A nanobody against an HTH MarR-type domain-containing protein

The target is an HTH MarR-type domain-containing protein from Bacilli: MDLRKLSQLLYQIKIISQEGTALFEKKTGFSLTRYELLMFLSEHGECLQSQIQLEMKIDNAAISRHLKILEEKGYVIRKRNPENNREVFVLLSEKATKELAQCEKDHQNSNNSLCLSLSEKELIELTRLLDKLYQNTDE

The starting nanobody, numbered sequentially along its chain, is: QWQLVESGGGLVQAGGSLRLSCTASGFPFRYYMMGWYRQTAGNEREWVAFILPNGATDYADSVKGRFTISRDNAKNTVYLQMNSLKPEDTAVYYCAAFNRYSAKTSWGQGTPVTVSS

Structure prediction before any mutation:
């Protein structure tokens, strides 16, 4: 693949990502990153802040900023680890659990939702191709 | 942290069957897409099958109708039932888990499958 074809592909991915995240926030009221943080906690349970940072590849300043916003909105609770006061545990609040469930319900009830134009089979294929692209770039 | 351990590989005659298992730990298995890949010497890993958290599946054309992927969330285990095996199915089979947040695939150690004629 020549450089020009590579640059066109990467630019297309960039634009689709930018437009998709903007639409996601418009329709759901959550930034994509903060929504993914809440879902990570929903799926993984109580986590160390450092674990979230590592697992989601969010830098230290950004994770602190996102968690502060979520804590101020009552979506997460942060607790210092009694066994190591340099560690902070993060957990999902009951308010966030209820609002995430409502957000999902509202999405399912929308005729003009954030649904991709992809079938489930196409989504699986796209995911496979993205994984293949990533593995090739590790070299 | 994320660990995948395959089992069930071995030697089987053409037309036979094998069932591969992959037990996962270190992540909340039920929320993650799982897959099987295979690799022959000197070649890149080839995709075989995927299964979504909701149970939806897809297969490579070369195995469709012969292989079935399934999952048991209570046991943190994904399976590959391989029927009507052919010599070209001979490979090391790898279990895969997609870490969507890191865009990184976690792999097991592989389990060898040999299909003799």
């Amino acid at each position: 693949m020549d450089l020009r074809k590579l640059s066109q592909l990467l630019y297309q991915i960039k634009i689709i990502s930018q437009e998709g995240t903007a639409l996601f926030e418009k329709k759901t009221g959550f930034s994509l990153t903060r929504y993914e943080l809440l879902m990570f906690l929903s799926e993984h349970g109580e986590c160390l802040q450092s674990q979230i940072q590592l697992e989601m590849k969010i830098d230290n300043a950004a994770i602190s900023r996102h968690l502060k916003i979520l804590e101020e909105k009552g979506y997460v609770i942060r607790k210092r680890n009694p066994e190591n006061n340099r560690e902070v545990f993060v957990l999902l609040s009951e308010k966030a659990t209820k609002e995430l469930a409502q957000c999902e319900k509202d999405h399912q009830n929308s005729n003009n939702s954030l649904c991709l134009s992809l079938s489930e089979k196409e989504l699986i294929e796209l995911t496979r191709l993205l994984d293949k692209l990533y593995q090739n770039t590790d070299e | 942290q994320w660990q995948l351990v395959e089992s069930g590989g071995g030697l089987v005659q053409a037309g036979g069957s094998l069932r591969l298992s992959c037990t996962a730990s270190g992540f909340p298995f039920r929320y993650y897409m799982m897959g099987w890949y295979r690799q022959t010497a000197g070649n890149e890993r080839e995709w075989v099958a995927f299964i979504l958290p909701n149970g939806a599946t897809d297969y490579a054309d070369s195995v469709k109708g012969r292989f079935t992927i399934s999952r048991d969330n209570a046991k943190n285990t994904v399976y590959l039932q391989m029927n009507s095996l052919k010599p070209e199915d001979t490979a090391v089979y790898y279990c895969a888990a997609f870490n969507r947040y890191s865009a990184k695939t976690s792999w097991g150690q592989g389990t060898p499958v040999t299909v003799s004629s």

All structures here are predictions, and every effect on binding is computed from them rather than measured.

1. We begin by changing the nanobody's proline 28 to aspartate. The proline, in the CDR1 loop, rests against the target's Glu43 and His44. This substitution is expected to hurt, so we keep the starting design. The variant has no reliable placement on the target, perhaps because it brings a negative charge toward Glu43 or loses the ring that stiffens the loop.

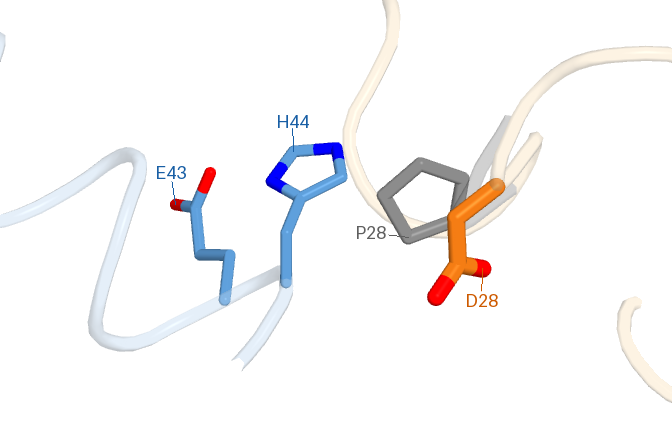
Proline 28 to aspartate beside the target's Glu43 and His44, with the old side chain gray, the new one orange and target residues blue. Only one of the repeated predictions is pictured each time, with dashes for its possible hydrogen bonds; some don't hold up in repeat predictions, and the text doesn't count them.

2. Next comes threonine 105 to valine, in CDR3, where the threonine hydrogen-bonds to the target's Asp131. Predicted binding is about the same, and threonine stays. Valine, similar in shape but lacking the hydroxyl, only grazes the target's Asp131 and Gln135. That hydrogen bond seems to contribute little.

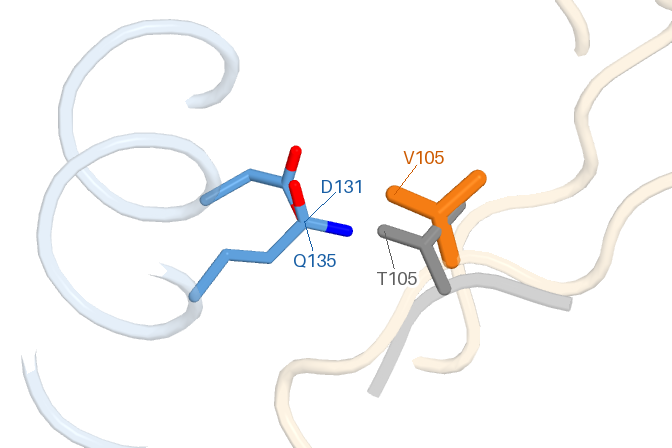
Threonine 105 to valine, with the target's Asp131 and Gln135.

3. Also in CDR3, we change asparagine 99 to valine. The asparagine just brushes the target's Glu55. Binding is expected to suffer, and we leave this substitution behind. The modelled complex is uncertain, and so faint a contact hardly explains the loss. Possibly the branched valine distorts the loop.

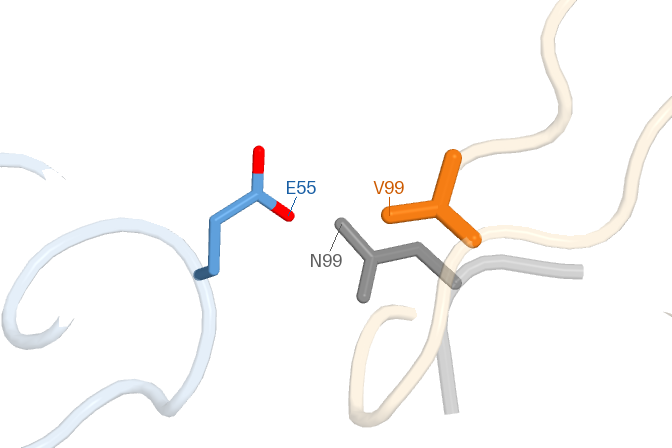
Asparagine 99 to valine, with the target's Glu55.

4. Back at the ring lying against the target's Glu43 and His44, we try proline 28 to asparagine. This is expected to hurt, so proline remains. No dependable binding arrangement emerges. Since asparagine is neutral, charge alone cannot explain both results here, and losing proline's shape or rigidity is the likelier common cause.

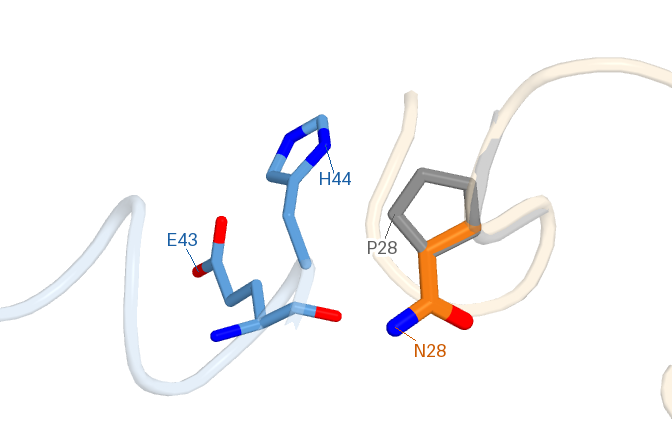
Proline 28 to asparagine, overlaid on the earlier pose, with the target's Glu43 and His44.

5. This round pairs phenylalanine 50 to leucine, in CDR2, with phenylalanine 98 to tyrosine, in CDR3. Phe50 lies against the target's Ile124 and Arg128, and Phe98 against its Thr127 and Asp131. Together they are expected to help, and the variant becomes the best design so far. Leu50 retains only Ile124, Tyr98 retains only Asp131, and the nanobody's Asp58 loses Ile124. These reduced contacts do not explain the gain, and we cannot credit either substitution alone.

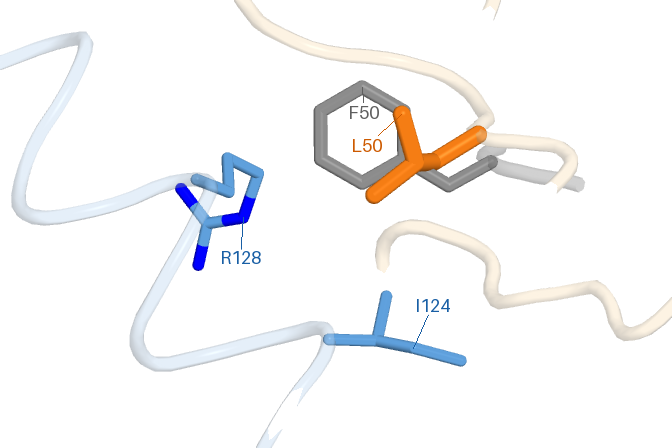
Phenylalanine 50 to leucine, with the target's Ile124 and Arg128.

6. From there we change methionine 33 to serine, in CDR1, and tyrosine 98 to phenylalanine. The old residues touch the target's Thr127 and Asp131, respectively. The pair is expected to hurt, and we take neither. Phe98 still meets Asp131, but Ser33 has no lasting contact. The cost may lie in losing methionine's reach, tyrosine's hydroxyl, or both.

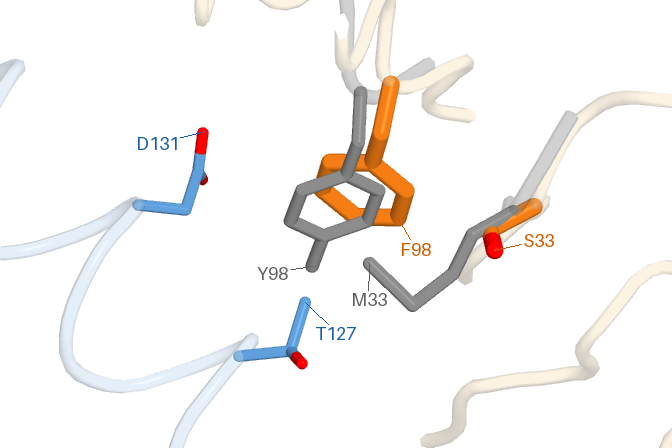
Methionine 33 to serine and tyrosine 98 to phenylalanine, with the target's Thr127 and Asp131.

7. Now we combine tyrosine 98 to lysine with threonine 105 to serine. Both old residues meet the target's Asp131, the first by packing and the second through a hydrogen bond. The expected harm is large, so both are dropped. The complex is too uncertain to show new contacts. Lysine might seem a natural partner for aspartate, but its flexible chain may replace a ring poorly, and serine could share the blame.

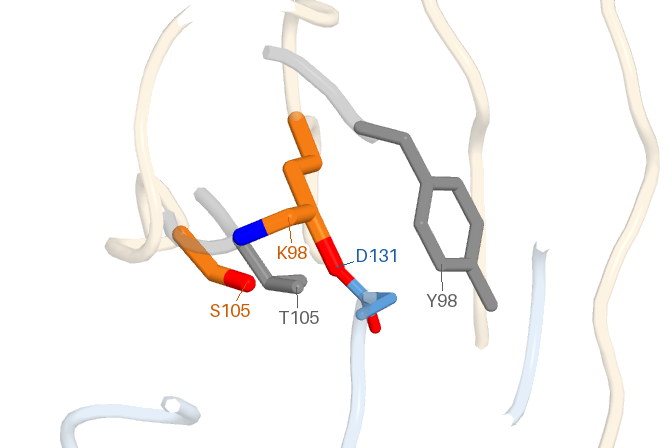
Tyrosine 98 to lysine and threonine 105 to serine, with the target's Asp131.

8. In CDR2, we change threonine 57 to alanine, at a position with no consistent target contact. This is expected to make little difference, and the best design so far stands. Alanine lightly touches the target's Ile124, probably too little to matter.

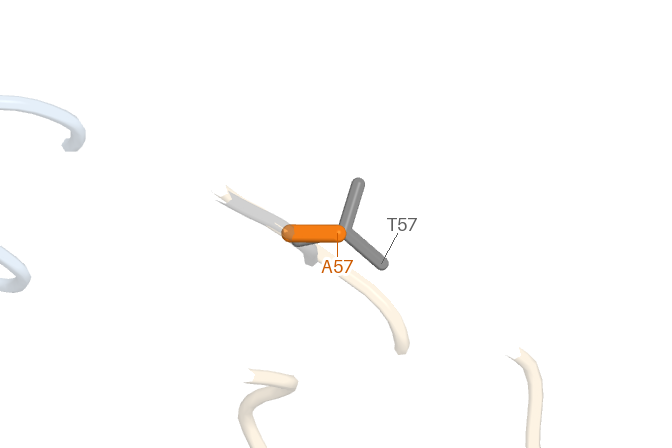
Threonine 57 to alanine, with no target residue near enough to draw.

9. Here the substitutions are proline 28 to tryptophan and, in CDR3, lysine 104 to glutamine. The proline contacts the target's Glu43 and His44, and the lysine its Asn136. They are expected to hurt badly, and neither is kept. The nanobody cannot be placed reliably. Losing proline may again matter, though tryptophan's bulk and the change at 104 could add to the damage.

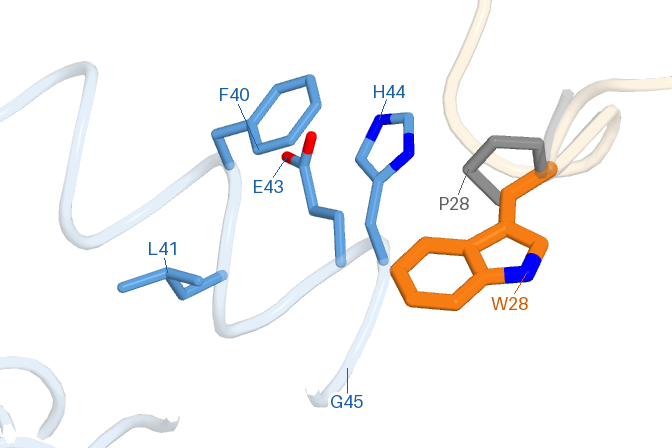
Proline 28 to tryptophan, overlaid on the earlier pose, near the target's Phe40, Glu43 and His44.

10. We next take leucine 52 to tyrosine, in CDR2, with tyrosine 98 to alanine. Leu52 sits against the target's Ile124, and Tyr98 against its Asp131. Predicted binding falls sharply, so we discard the pair. Without a trustworthy structure, we can only infer that removing the ring at 98 leaves a gap, or that adding one at 52 crowds the target helix.

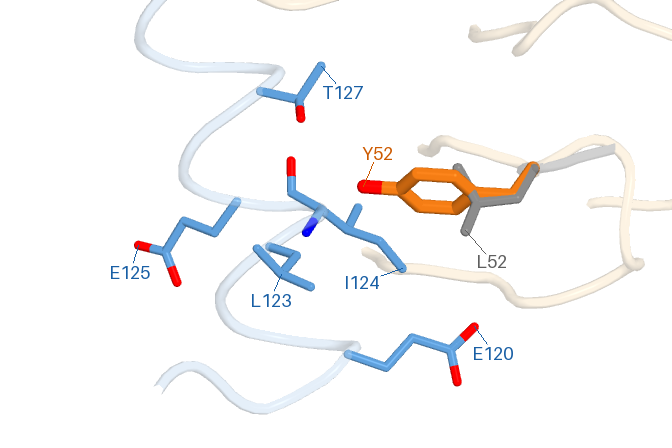
Leucine 52 to tyrosine, overlaid on the earlier pose, near the target's Glu120, Ile124 and Thr127.

11. Consider tyrosine 31 to arginine, in CDR1, together with serine 102 to threonine, in CDR3. Tyr31 leans on the target's Glu43, and Ser102 on its Lys57. This combination is expected to hurt greatly and is set aside. Its position on the target is unresolved. Arginine's attraction to glutamate may not make up for lost aromatic packing, or threonine's branch may strain CDR3.

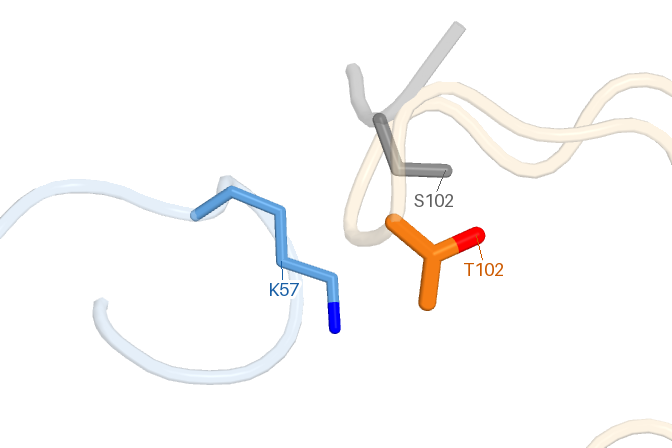
Serine 102 to threonine, overlaid on the earlier pose, with the target's Lys57.

12. Now we change only serine 102 to asparagine, where the serine touches Lys57 in a target loop. The substitution is expected to help, and we carry it forward. Asn102 keeps that contact, hydrogen-bonds to the backbone of the target's Glu55, and makes a backbone hydrogen bond with Lys57. Elsewhere, the nanobody's Leu50 picks up the target's Arg128, and Asp58 regains Ile124. The longer amide side chain probably reaches a partner that serine cannot.

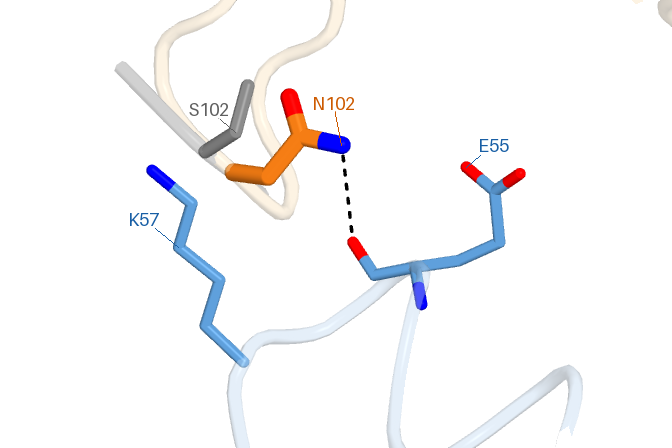
Serine 102 to asparagine, with the target's Glu55 and Lys57.

13. This round joins leucine 52 to tyrosine with threonine 105 to tyrosine. Leu52 contacts the target's Ile124, while Thr105 hydrogen-bonds to its Asp131. We expect the pair to hurt, and keep neither. The tyrosines lie against those same partners, but the hydrogen bond disappears and the nanobody's Met33 loses the target's Thr127. Since valine was tolerated at 105, added bulk at either position seems a likelier cause than the missing bond.

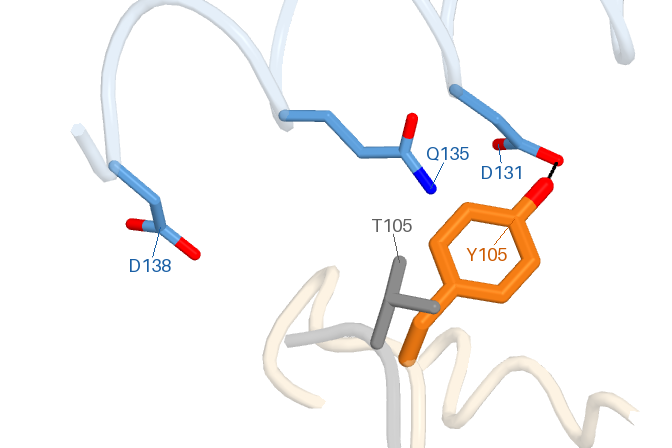
Threonine 105 to tyrosine, with the target's Asp131, Gln135 and Asp138.

14. We return leucine 50 to phenylalanine, with the leucine now resting on the target's Arg128. No real change in binding is expected, so leucine stays. Phenylalanine covers both Ile124 and Arg128. The nanobody's Asn54 also gains a hydrogen bond to the target's Glu120, while Asp58 and Tyr98 reach the target's Lys121 and Thr127. Either hydrophobic residue apparently serves, which hints that Tyr98 mattered more in round 5.

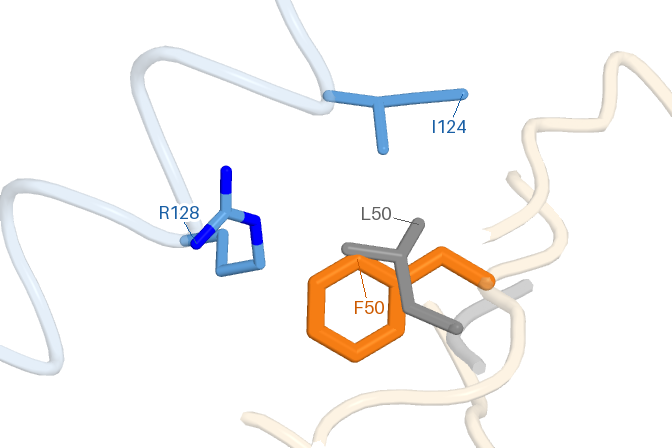
Leucine 50 to phenylalanine, with the target's Ile124 and Arg128.

15. We combine threonine 57 to alanine with arginine 100 to asparagine, in CDR3. Thr57 skims the target's Lys121 and Ile124, and Arg100 forms a salt bridge with its Glu43. The pair is expected to help, and both are kept. Ala57 makes the same faint contacts, while Asn100 gives up the bridge and just reaches the target's Glu36. The target's Glu120 gains a hydrogen bond from the nanobody's Asn54 and packing from Ala56. Alanine alone was neutral in an earlier design, so the shorter residue at 100 may let the nanobody settle better, though this round does not isolate it.

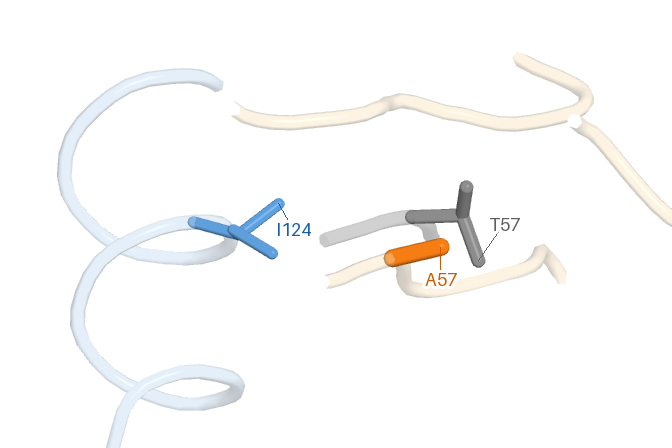
Threonine 57 to alanine, with the target's Ile124.

The best design overall carries Leu50, Ala57, Tyr98, Asn100 and Asn102. It has a confidently modelled interface and is predicted to bind far better than the start.

Its sequence is: QWQLVESGGGLVQAGGSLRLSCTASGFPFRYYMMGWYRQTAGNEREWVALILPNGAADYADSVKGRFTISRDNAKNTVYLQMNSLKPEDTAVYYCAAYNNYNAKTSWGQGTPVTVSS

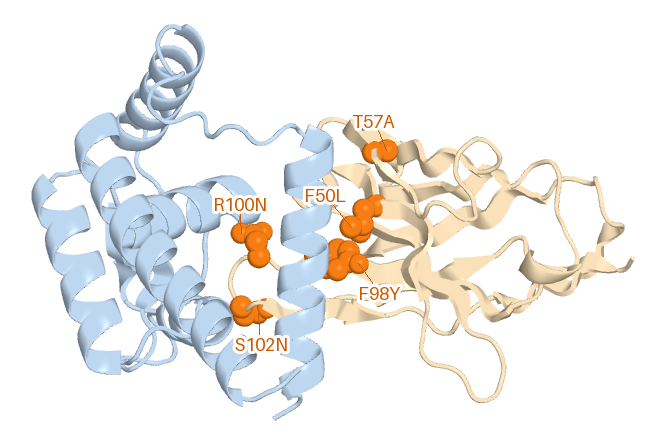
The final complex, with the target pale blue, the nanobody pale orange and side chains that differ from the start as orange spheres.

So what does this target want? Along its helix from Glu120 to Asp131, the predictions favor hydrophobic side chains from the nanobody: Met33 on Thr127, Leu52 on Ile124, and leucine or phenylalanine at 50, with Trp47, on Arg128. Against Asp131 they favor an aromatic residue at 98, probably tyrosine, and a compact threonine or valine at 105.

Around the target's Glu43 and His44, the favored design presents rings: Pro28, Tyr31, Tyr32 and Tyr101, though only proline was varied alone. Toward the target's Glu55 and Lys57, the predictions favor asparagines at 99 and 102 for hydrogen bonding, and they do not require a salt bridge from 100. They argue against replacing Pro28 or putting valine at 99. Less certainly, since these substitutions came in pairs, they discourage shortening Met33, removing the ring at 31 or 98, and adding bulk at 52 or 105.